# Side-chain replacements in a nanobody against a bacterial esterase

## The starting design

The starting design is a 113-residue nanobody (VHH) that sits against its target, a bacterial esterase, mainly through its CDR1 loop. Every structure and outcome here reflects how a predictive model sees the interface, and none comes from an experiment.

Target sequence: MPHVENDGVKIYYDSYGEGVPIVFLHPFSTNGGIWYFQTFPFAQTNHVIVIDHRGHGRSDKPATGYSIMEHADDVVAVLDALKVDRAVFVGNSIGGMIAMQLNLDHPQRVIGNLILSSGTGLGEGMPPEAGAAFQNDYIGAFGGLLEGAVSARSKRERPEILAVMKAHFSVPSNFPKHVFDAATADPNGVFAWNIKDRLSSIQAPTLVVAGEEDLATTVANNQLLADNIPGAELRVIKDVGHFYQLERPSEFNELLRGFVARVAREASLVS

Starting binder sequence: QVQLVESGGGLVQPGRSLRLSCAASGYISFILYEAWYRQAPGKQRELVASIVGGTILKYADSVKGRFTISRDNGKNTVYLQMNSLKPEDTAVYYCNVNGKNYWGQGTQVTVSS

In silico complex, binder last:
């Protein structure tokens, strides 16, 4: 049964393998498929859980209810259905926000966090000028943001990455426009959520990873997280943008494997 | 804290060109809107050009065909290429990110013989 219901919203998930649980949380406008290069390699040594966020992929797409807190509650519902007590969370962009919110609401469910290309908002929301542009030319405006999100090297050597990312937000069955509108207008959603003053409450081991060329969430965004989360480390990756797991999957997998092993030992989950 | 730093202003003769740059540093949640504004002495600040993502949103009528807004994603920098400059283009030019939230200090452009 590949889904769980949380407050009337069906949340799709994939579950593979056994061992220390790892939950993968995808960026805005995509789905769990963005973790293609991680899912089966890590399922050989870990319990891999991949979630389609509400409004995305094979999950339900309600008209409202896109706060980061609601996303975090969906993750907890998946863990409860799988009888998973604690997990390592790997979150990209909004997926990182969801992981951080989960750390605040359910700290005992967290073994550790890898926060990839993320940040905390300042509570400012969608600027009206940008909102107008998205209403006028959604595909063009969002496509432009993605151009800045992929590194120059990746655009040259891996042009399929940008093409695939653009397809995700433009396919209504994956990410309909009404979800974009509701999520970006939510006062605690992707553009308005702000936990800057609560970052110090995140106690689980945390690795923050930033792409040097990421213009969607800059190195400065990720530095703020690392500076304010106690004990957090920052890794800045050369020639990488917003999607390290796709742009350089072998390097990302090596980094993630080392992190998971370390935090599992610190939690006494492996001999 | 965000800092926007404009550069490239100066004194030029009519008909010449200038290229303004705006470099952003510090924490900005998302860069969703980027624009150039200008303010001539005794006048209100006016929009010159704006961009959202990769889409040019607007040019002021007075600069269409002469000015071009663009962005270098690798350098996190927005440019204003100003060609065929006229005395009425004389103003302080301001960089703006995300509307009223972030403004630069301004750079003076003076078009005079």
């Amino acid at each position: 049964m590949p889904h769980v219901e949380n407050d009337g919203v069906k949340i799709y998930y994939d579950s593979y393998g056994e061992g220390v649980p790892i939950v993968f949380l995808h960026p805005f406008s995509t789905n769990g498929g963005i973790w293609y290069f991680q899912t089966f390699p890590f399922a050989q040594t870990n319990h891999v859980i991949v979630i389609d966020h509400r409004g995305h992929g094979r999950s339900d797409k309600p008209a409202t209810g896109y706060s980061i807190m609601e996303h975090a509650d969906d993750v907890v519902a998946v863990l409860d259905a799988l009888k998973v007590d604690r997990a390592v969370f790997v979150g990209n962009s909004i997926g990182g926000m969801i992981a951080m919110q989960l750390n605040l609401d359910h700290p005992q469910r967290v073994i550790g966090n890898l926060i990839l290309s993320s940040g905390t908002g300042l509570g400012e929301g969608m600027p009206p000028e940008a909102g107008a542009a998205f209403q006028n030319d959604y595909i063009g405006a969002f496509g432009g943001l993605l151009e800045g999100a992929v590194s120059a090297r990746s655009k040259r050597e891996r042009p399929e990455i940008l093409a695939v990312m653009k397809a995700h937000f433009s396919v209504p069955s994956n990410f309909p426009k009404h979800v974009f509108d509701a999520a970006t207008a939510d006062p605690n959603g992707v553009f308005a959520w702000n936990i800057k003053d609560r970052l110090s409450s995140i106690q689980a081991p945390t690795l923050v990873v930033a792409g040097e060329e990421d213009l969607a969430t800059t190195v400065a965004n990720n530095q703020l997280l690392a500076d304010n989360i106690p004990g957090a480390e920052l890794r800045v990756i050369k020639d990488v943008g917003h999607f390290y797991q796709l742009e350089r999957p072998s390097e990302f997998n090596e980094l993630l494997r080392g992190f998971v092993a370390r935090v599992a030992r610190e939690a006494s989950l492996v001999s | 804290q965000v800092q926007l730093v404009e550069s490239g202003g100066g004194l030029v003769q009519p008909g010449r060109s200038l290229r303004l740059s705006c470099a952003a540093s510090g924490y900005i949640s998302f860069i969703l809107y980027e624009a150039w504004y200008r303010q001539a002495p005794g006048k209100q600040r006016e929009l010159v050009a704006s961009i959202v993502g990769g889409t040019i949103l607007k040019y002021a009528d007075s600069v269409k065909g002469r000015f071009t807004i663009s962005r270098d994603n690798g350098k996190n920098t927005v440019y204003l290429q100003m060609n065929s400059l006229k005395p009425e283009d004389t103003a302080v030019y301001y960089c703006n990110v995300n509307g009223k939230n972030y403004w630069g200090q301004g750079t003076q452009v003076t078009v005079s013989s």

Numbering runs sequentially along each chain, with no antibody scheme. In CDR1, binder Tyr27 hydrogen-bonds to the backbone of target Thr120, and the backbone of binder Ile28 bonds to target Asn221. Binder Phe30 and Leu32 lie on nonpolar surface around target Phe191, while binder Tyr33 rests on target Glu129. Outside this loop, binder Leu57, Asn98 and Tyr102 meet target Ala133, Pro127 and Glu124, respectively.

## Trial 1: L32A

Alanine replaces binder Leu32, which sits against target Pro127, Leu145 and Phe191. With L32A, the binder is predicted to hold the target far less firmly than the starting design does. No reliable pose emerges. A methyl group is probably too short to cover this nonpolar patch, and leucine stays.

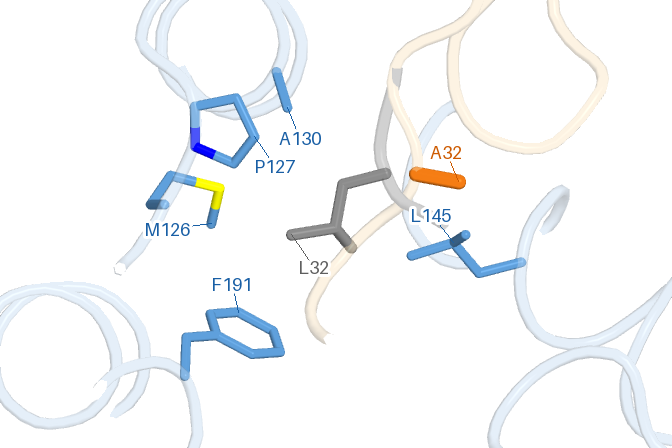
L32A laid onto the earlier pose near target Pro127, Leu145 and Phe191, with the old side chain gray, the new one orange and target residues blue. Each close-up shows one of several predicted models, with close polar atoms joined by dashes; the description keeps to bonds found in a majority of the models.

## Trial 2: Y27T

Binder Tyr27, which bonds to the target's Thr120 backbone and lies along Leu122, Asn221 and Leu224, becomes threonine. The modelled interaction suffers badly, and the binder's placement becomes uncertain. Threonine keeps a hydroxyl but likely lacks the reach and surface that the ring supplies.

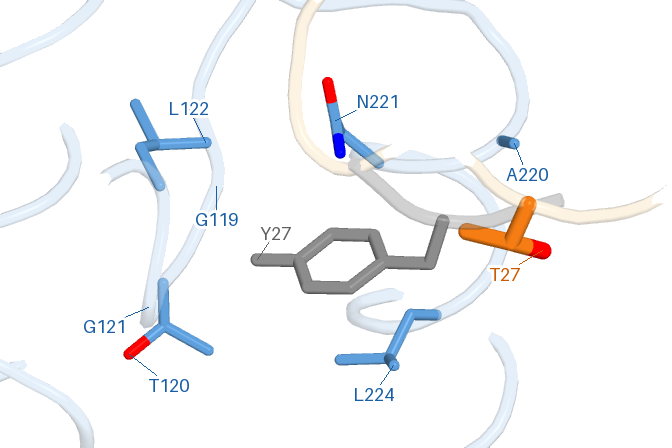
Y27T beside target Thr120, Leu122, Asn221 and Leu224.

## Trial 3: Y27W/Y102L

Binder Tyr27 becomes tryptophan, and binder Tyr102, which touches and hydrogen-bonds to target Glu124, becomes leucine. The predicted effect on binding is strongly detrimental. There is no dependable structure to inspect. Both replacements remove a hydrogen-bonding hydroxyl, but their costs cannot be separated.

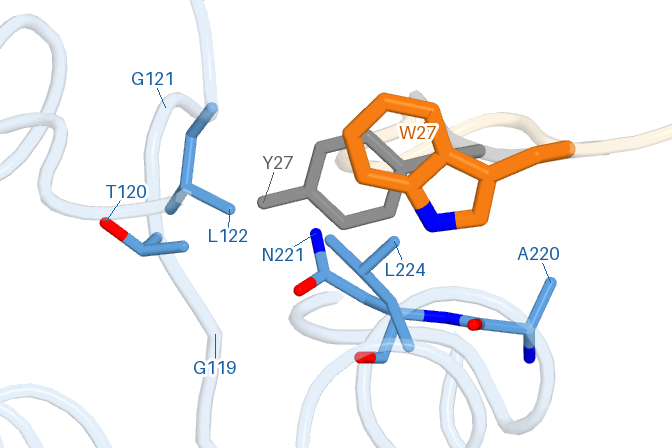
Y27W with target Thr120, Leu122, Asn221 and Leu224.

## Trial 4: G26D

Aspartate replaces binder Gly26, which only grazes target Ala220. Predicted affinity is far lower than for the best design so far, and the variant finds no convincing pose. The faint original contact does not explain this; the loop may need glycine's backbone freedom, or may tolerate a charge poorly here.

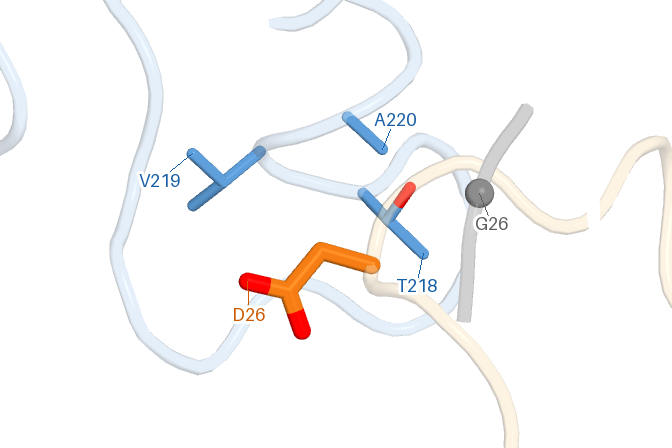
G26D laid onto the earlier pose, near target Thr218, Val219 and Ala220.

## Trial 5: Y27I/S29V

Isoleucine replaces binder Tyr27, the partner of target Thr120, and valine replaces binder Ser29, which brushes target Gly121, Leu122 and Asn221. With Y27I/S29V, the binder is expected to hold the target less firmly.

Of the tyrosine's contacts, Ile27 keeps only target Leu224. Val29 meets target Gly121 and bonds through its backbone to target Asn221, while binder Tyr102 loses target Glu124. The losses plausibly outweigh the gains, and the starting design stands.

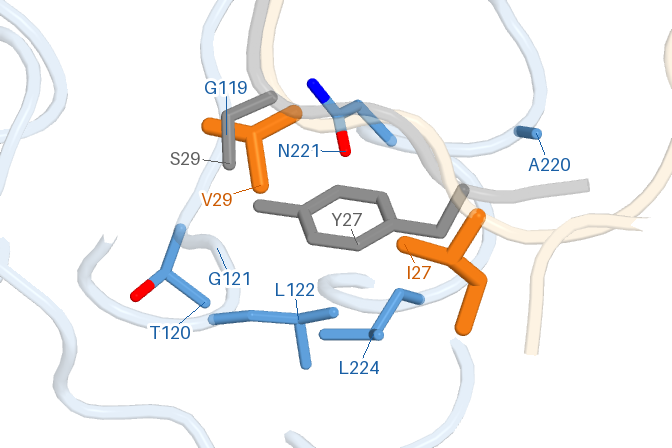
Y27I/S29V among target Thr120, Gly121, Asn221 and Leu224.

## Trial 6: F30L/L32W

Binder Phe30, against target Met97, Phe191 and Thr217, shrinks to leucine, while binder Leu32, also on Phe191, grows to tryptophan. The computed interaction suffers greatly, leaving no trustworthy pose. Both positions remain hydrophobic, which suggests that shape matters at one or both.

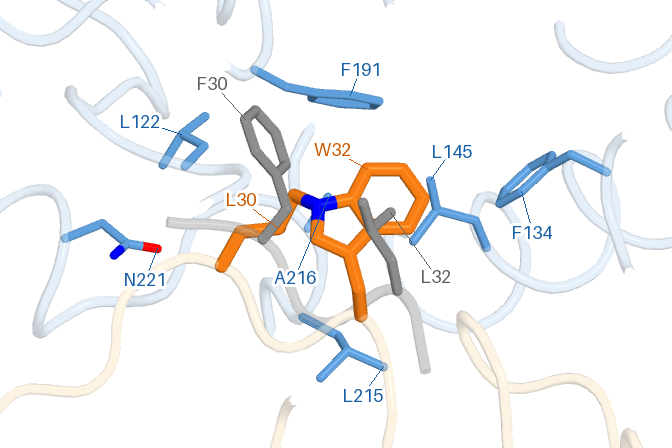
F30L/L32W with target Leu122, Phe134, Leu145 and Phe191.

## Trial 7: Y27W/L32D

Tryptophan replaces binder Tyr27 beside target Leu224, and aspartate replaces binder Leu32 on target Pro127, Leu145 and Phe191. The effect on predicted binding is severely detrimental, and the binder cannot be placed with confidence. Burying a carboxylate in a nonpolar patch would be costly, though the tryptophan may contribute too.

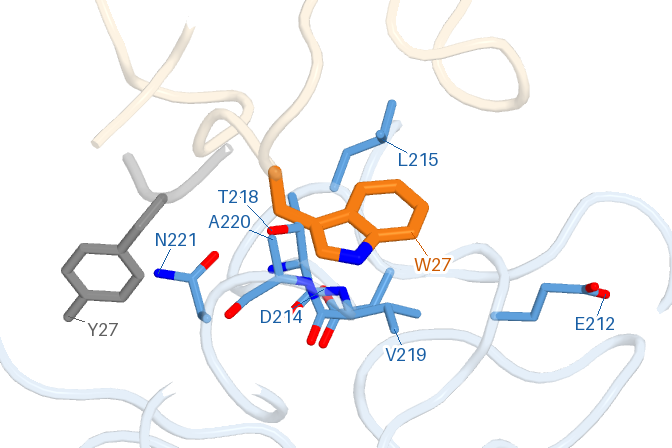
Y27W laid onto the earlier pose, with target Leu215, Thr218, Ala220 and Asn221.

## Trial 8: G53L

Binder Gly53 in CDR2, in marginal contact with target Gly144 and Leu145, becomes leucine. Predicted affinity is higher than for the starting design, so G53L is carried forward in the best design so far.

Leu53 nestles against target Ala130, Phe134 and Ala141, probably covering nonpolar helical surface that glycine leaves open. The pose also shifts. Binder Ile28 gains a backbone hydrogen bond to target Thr218. Binder Phe30 trades target Met97 and Thr217 for Leu122 and a backbone-to-backbone bond with Ala216, and binder Leu32 leaves target Leu145. Some of the benefit may come from this reseating of CDR1.

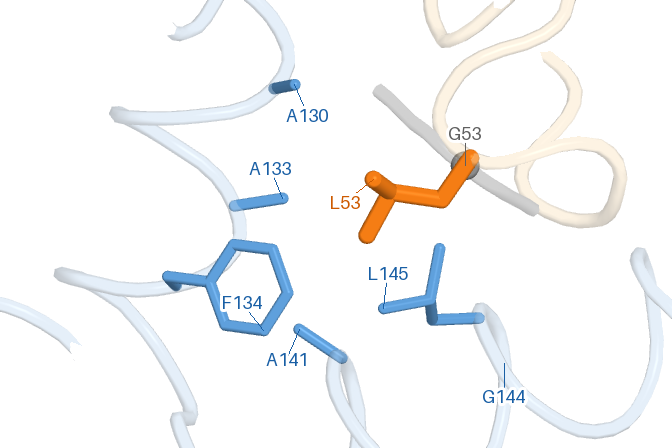
G53L beside target Ala130, Phe134 and Ala141.

## Trial 9: I31R/L53A

Arginine replaces binder Ile31, which rests on target Leu215 and pairs with its backbone. Alanine replaces binder Leu53 on the patch around target Phe134. With I31R/L53A, the binder is predicted to hold the target much less firmly than the G53L design does. The pose is unresolved. A charge beside Leu215, reduced nonpolar coverage at position 53, or both could be responsible.

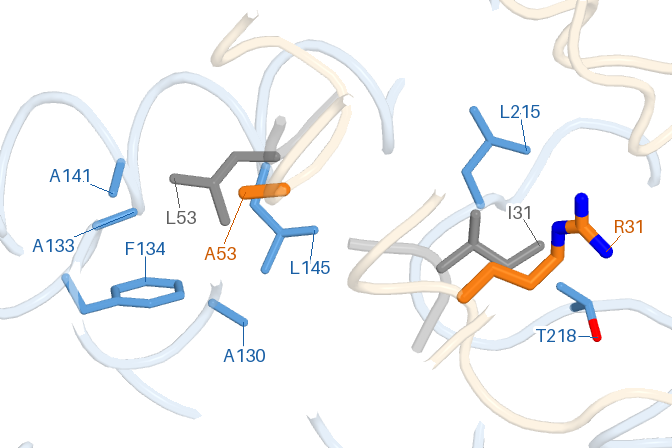
I31R/L53A with target Ala130, Phe134, Ala141 and Leu215.

## Trial 10: L32Y/I56W

Binder Leu32, now against target Met126, Pro127 and Ala130, becomes tyrosine. Binder Ile56, which hardly reaches target Ala133, becomes tryptophan. The modelled interaction suffers heavily, with no reliable arrangement of the two proteins. Either large ring might crowd the interface.

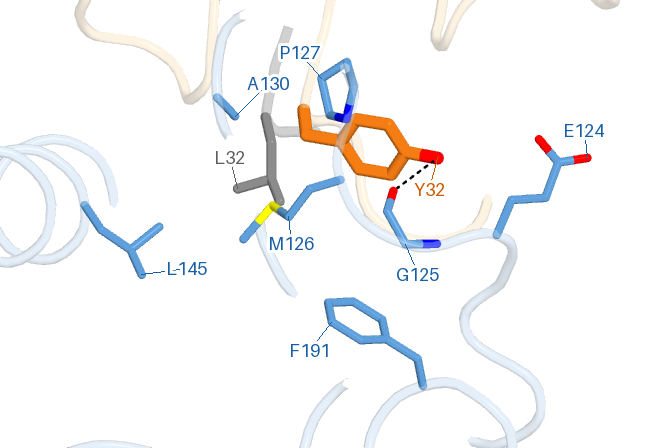
L32Y near target Met126, Pro127, Ala130 and Phe191.

## Trial 11: L53W

Tryptophan replaces binder Leu53 on target Ala130, Phe134 and Ala141. The computed effect on binding is detrimental, and leucine stays.

Trp53 keeps target Ala130 and Phe134, extends to Met126, Leu145, Phe180 and Phe191, and bonds to the Ala130 backbone. CDR1 rearranges: binder Ser29 changes hydrogen-bond partners, binder Phe30 regains target Met97, and the backbone bonds to target Thr218 and Ala216 disappear. The larger ring seems to win local contact at the expense of the neighbouring loop's fit.

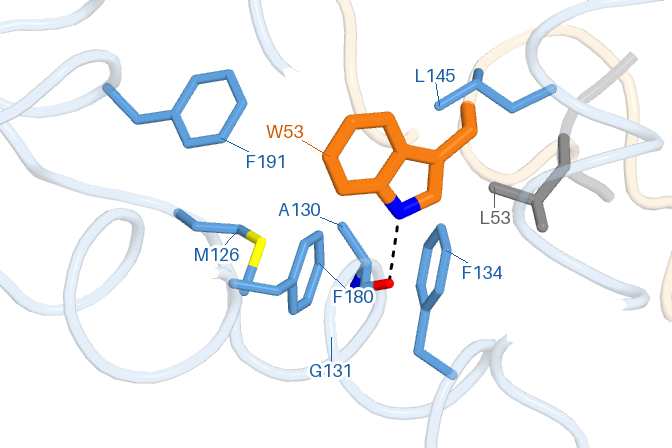
L53W among target Met126, Ala130, Phe134, Leu145, Phe180 and Phe191.

## Trial 12: S29L/I31L

Leucines replace binder Ser29, which touches target Leu122 and bonds to its backbone, and binder Ile31, which lies on target Leu215. Expected affinity is far lower than for the best design so far. Without a credible pose the cause stays open: position 29 loses its hydroxyl and gains bulk, while position 31 loses branching that may favor an extended backbone.

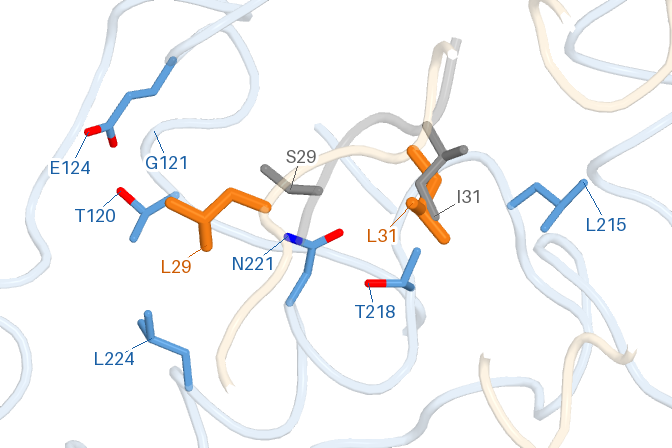
S29L/I31L with target Gly121, Leu215, Thr218 and Asn221.

## Trial 13: V52A

Binder Val52, which only skims target Glu129, Ala130 and Ala133, becomes alanine. With V52A, the modelled binder holds the target far less firmly.

Ala52 makes no consistent target contact, and the pose moves. Binder Leu53 leaves target Ala130 and reaches Leu215, and binder Tyr33 gains target Pro127. Binder Ile31 loses its packing against Leu215, and binder Phe30 its bond to target Ala216. Valine may act as a support that positions the contacting loops.

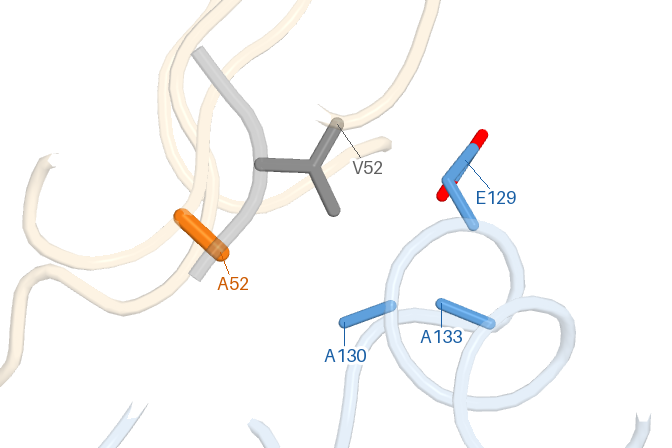
V52A near target Glu129, Ala130 and Ala133.

## Trial 14: Y33F/L53P

Phenylalanine replaces binder Tyr33 on target Glu129, and proline replaces binder Leu53 on target Ala130, Phe134 and Ala141. The predicted interaction suffers sharply.

In a shifted pose, Phe33 adds target Pro127 and binder Leu32 gains target Phe191, but Pro53 reaches only target Leu145. Binder Tyr27, Ile28 and Ser29 lose hydrogen bonds to target Thr120, Thr218 and Leu122, respectively. Proline's constrained backbone may distort CDR2, although this pair does not isolate it.

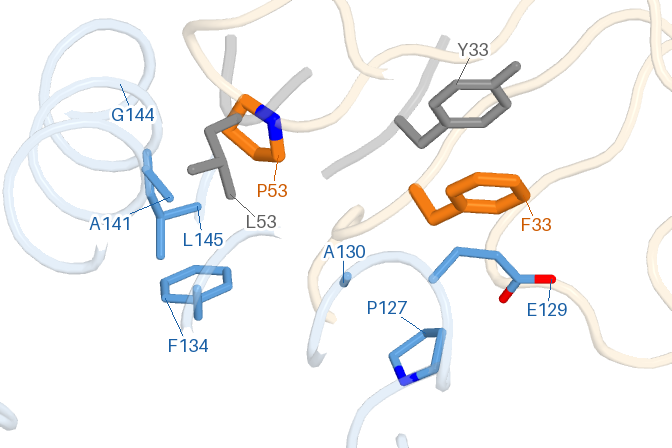
Y33F/L53P with target Pro127, Glu129, Phe134 and Leu145.

## Trial 15: L53V

Binder Leu53, on target Ala130, Phe134 and Ala141, shortens to valine. The predicted effect on binding is about neutral, and leucine is retained. Val53 meets the same residues, and binder Phe30 adds target Val190. A smaller branched side chain appears sufficient for this patch.

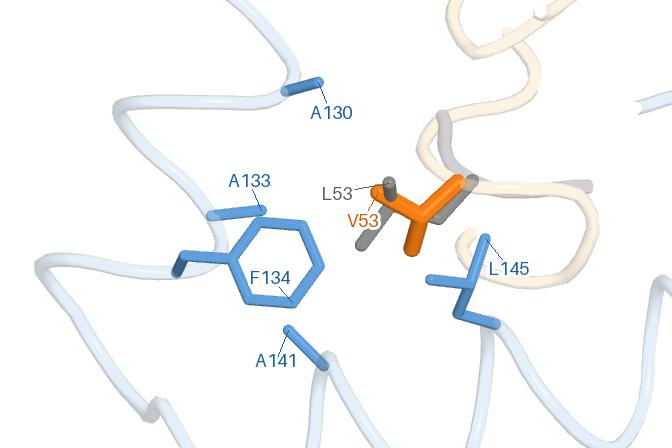
L53V beside target Ala130, Phe134 and Ala141.

## Trial 16: Y27M/L32K

Methionine replaces binder Tyr27, which in this pose hydrogen-bonds to target Thr120 and Asn221. Lysine replaces binder Leu32 on target Met126, Pro127 and Ala130. Computed affinity is far lower than for the best design so far, and no pose is well supported. Methionine cannot reproduce the hydroxyl's bonding, and lysine brings charge to a nonpolar site; either could account for the drop.

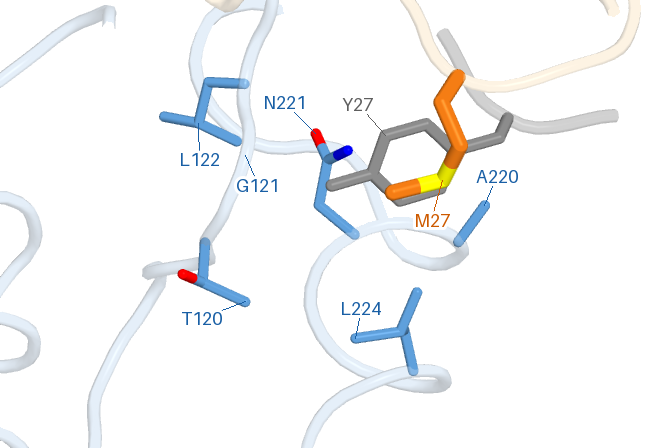
Y27M near target Thr120, Ala220, Asn221 and Leu224.

## Trial 17: Y33F/N98K

Binder Tyr33, on target Glu129, becomes phenylalanine, and binder Asn98 in CDR3, on target Pro127, becomes lysine. With Y33F/N98K, the binder is predicted to hold the target more firmly, and both replacements are kept.

Phe33 touches target Pro127 as well as Glu129. Lys98 stays against Pro127 and forms a salt bridge with target Glu124. Lysine plausibly suits this spot because its hydrocarbon stem can lie on proline while its charged tip reaches the acid. Neither replacement is tested alone, so the gain belongs to the pair.

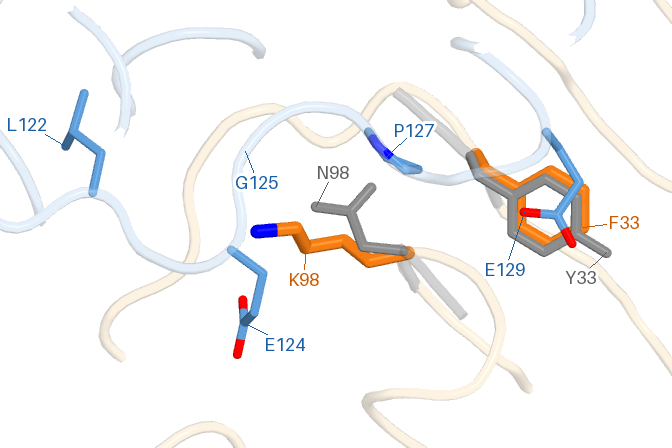
Y33F/N98K with target Glu124, Pro127 and Glu129.

## The resulting design

The overall best design is G53L/Y33F/N98K. Its predicted binding is far better than the starting design's, though the modelled interface carries only moderate confidence.

Final binder sequence: QVQLVESGGGLVQPGRSLRLSCAASGYISFILFEAWYRQAPGKQRELVASIVLGTILKYADSVKGRFTISRDNGKNTVYLQMNSLKPEDTAVYYCNVKGKNYWGQGTQVTVSS

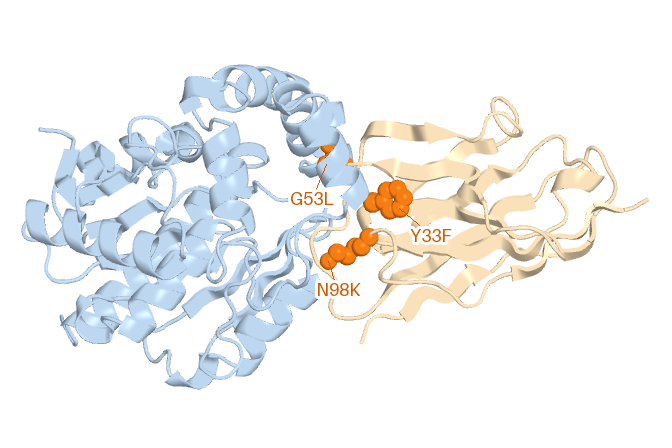
The whole final complex, with the target pale blue, the binder pale orange and the side chains that differ from the start as orange spheres.

## What this target wants from a binder

The predictions favor an interface carried by binder positions 27 to 33. Tyrosine suits position 27, with its ring against target Leu224 and a hydrogen bond to the Thr120 backbone. Leucine suits position 32, on target Met126, Pro127 and Leu145. Between them, binder Ser29 bonds to target Leu122, Phe30 covers target Phe191, and the backbones of Ile28, Phe30 and Ile31 bond to the target's stretch from Leu215 to Asn221.

Around this core, they favor a medium, branched aliphatic side chain, leucine or valine, at binder position 53, facing target Ala130 and Ala141. They also favor binder Phe33 together with Lys98, covering target Pro127 and pairing with Glu124.

They argue against shrinking binder Tyr27 or Leu32, and against tryptophan at 53 despite its wider contacts. Charges or large rings at 32, proline at 53 and the replacements tried at 29 to 31 also fare poorly, though only paired replacements support this. Finally, the predictions favor keeping binder Gly26 and Val52: a residue that scarcely meets the target may still shape the loops that do.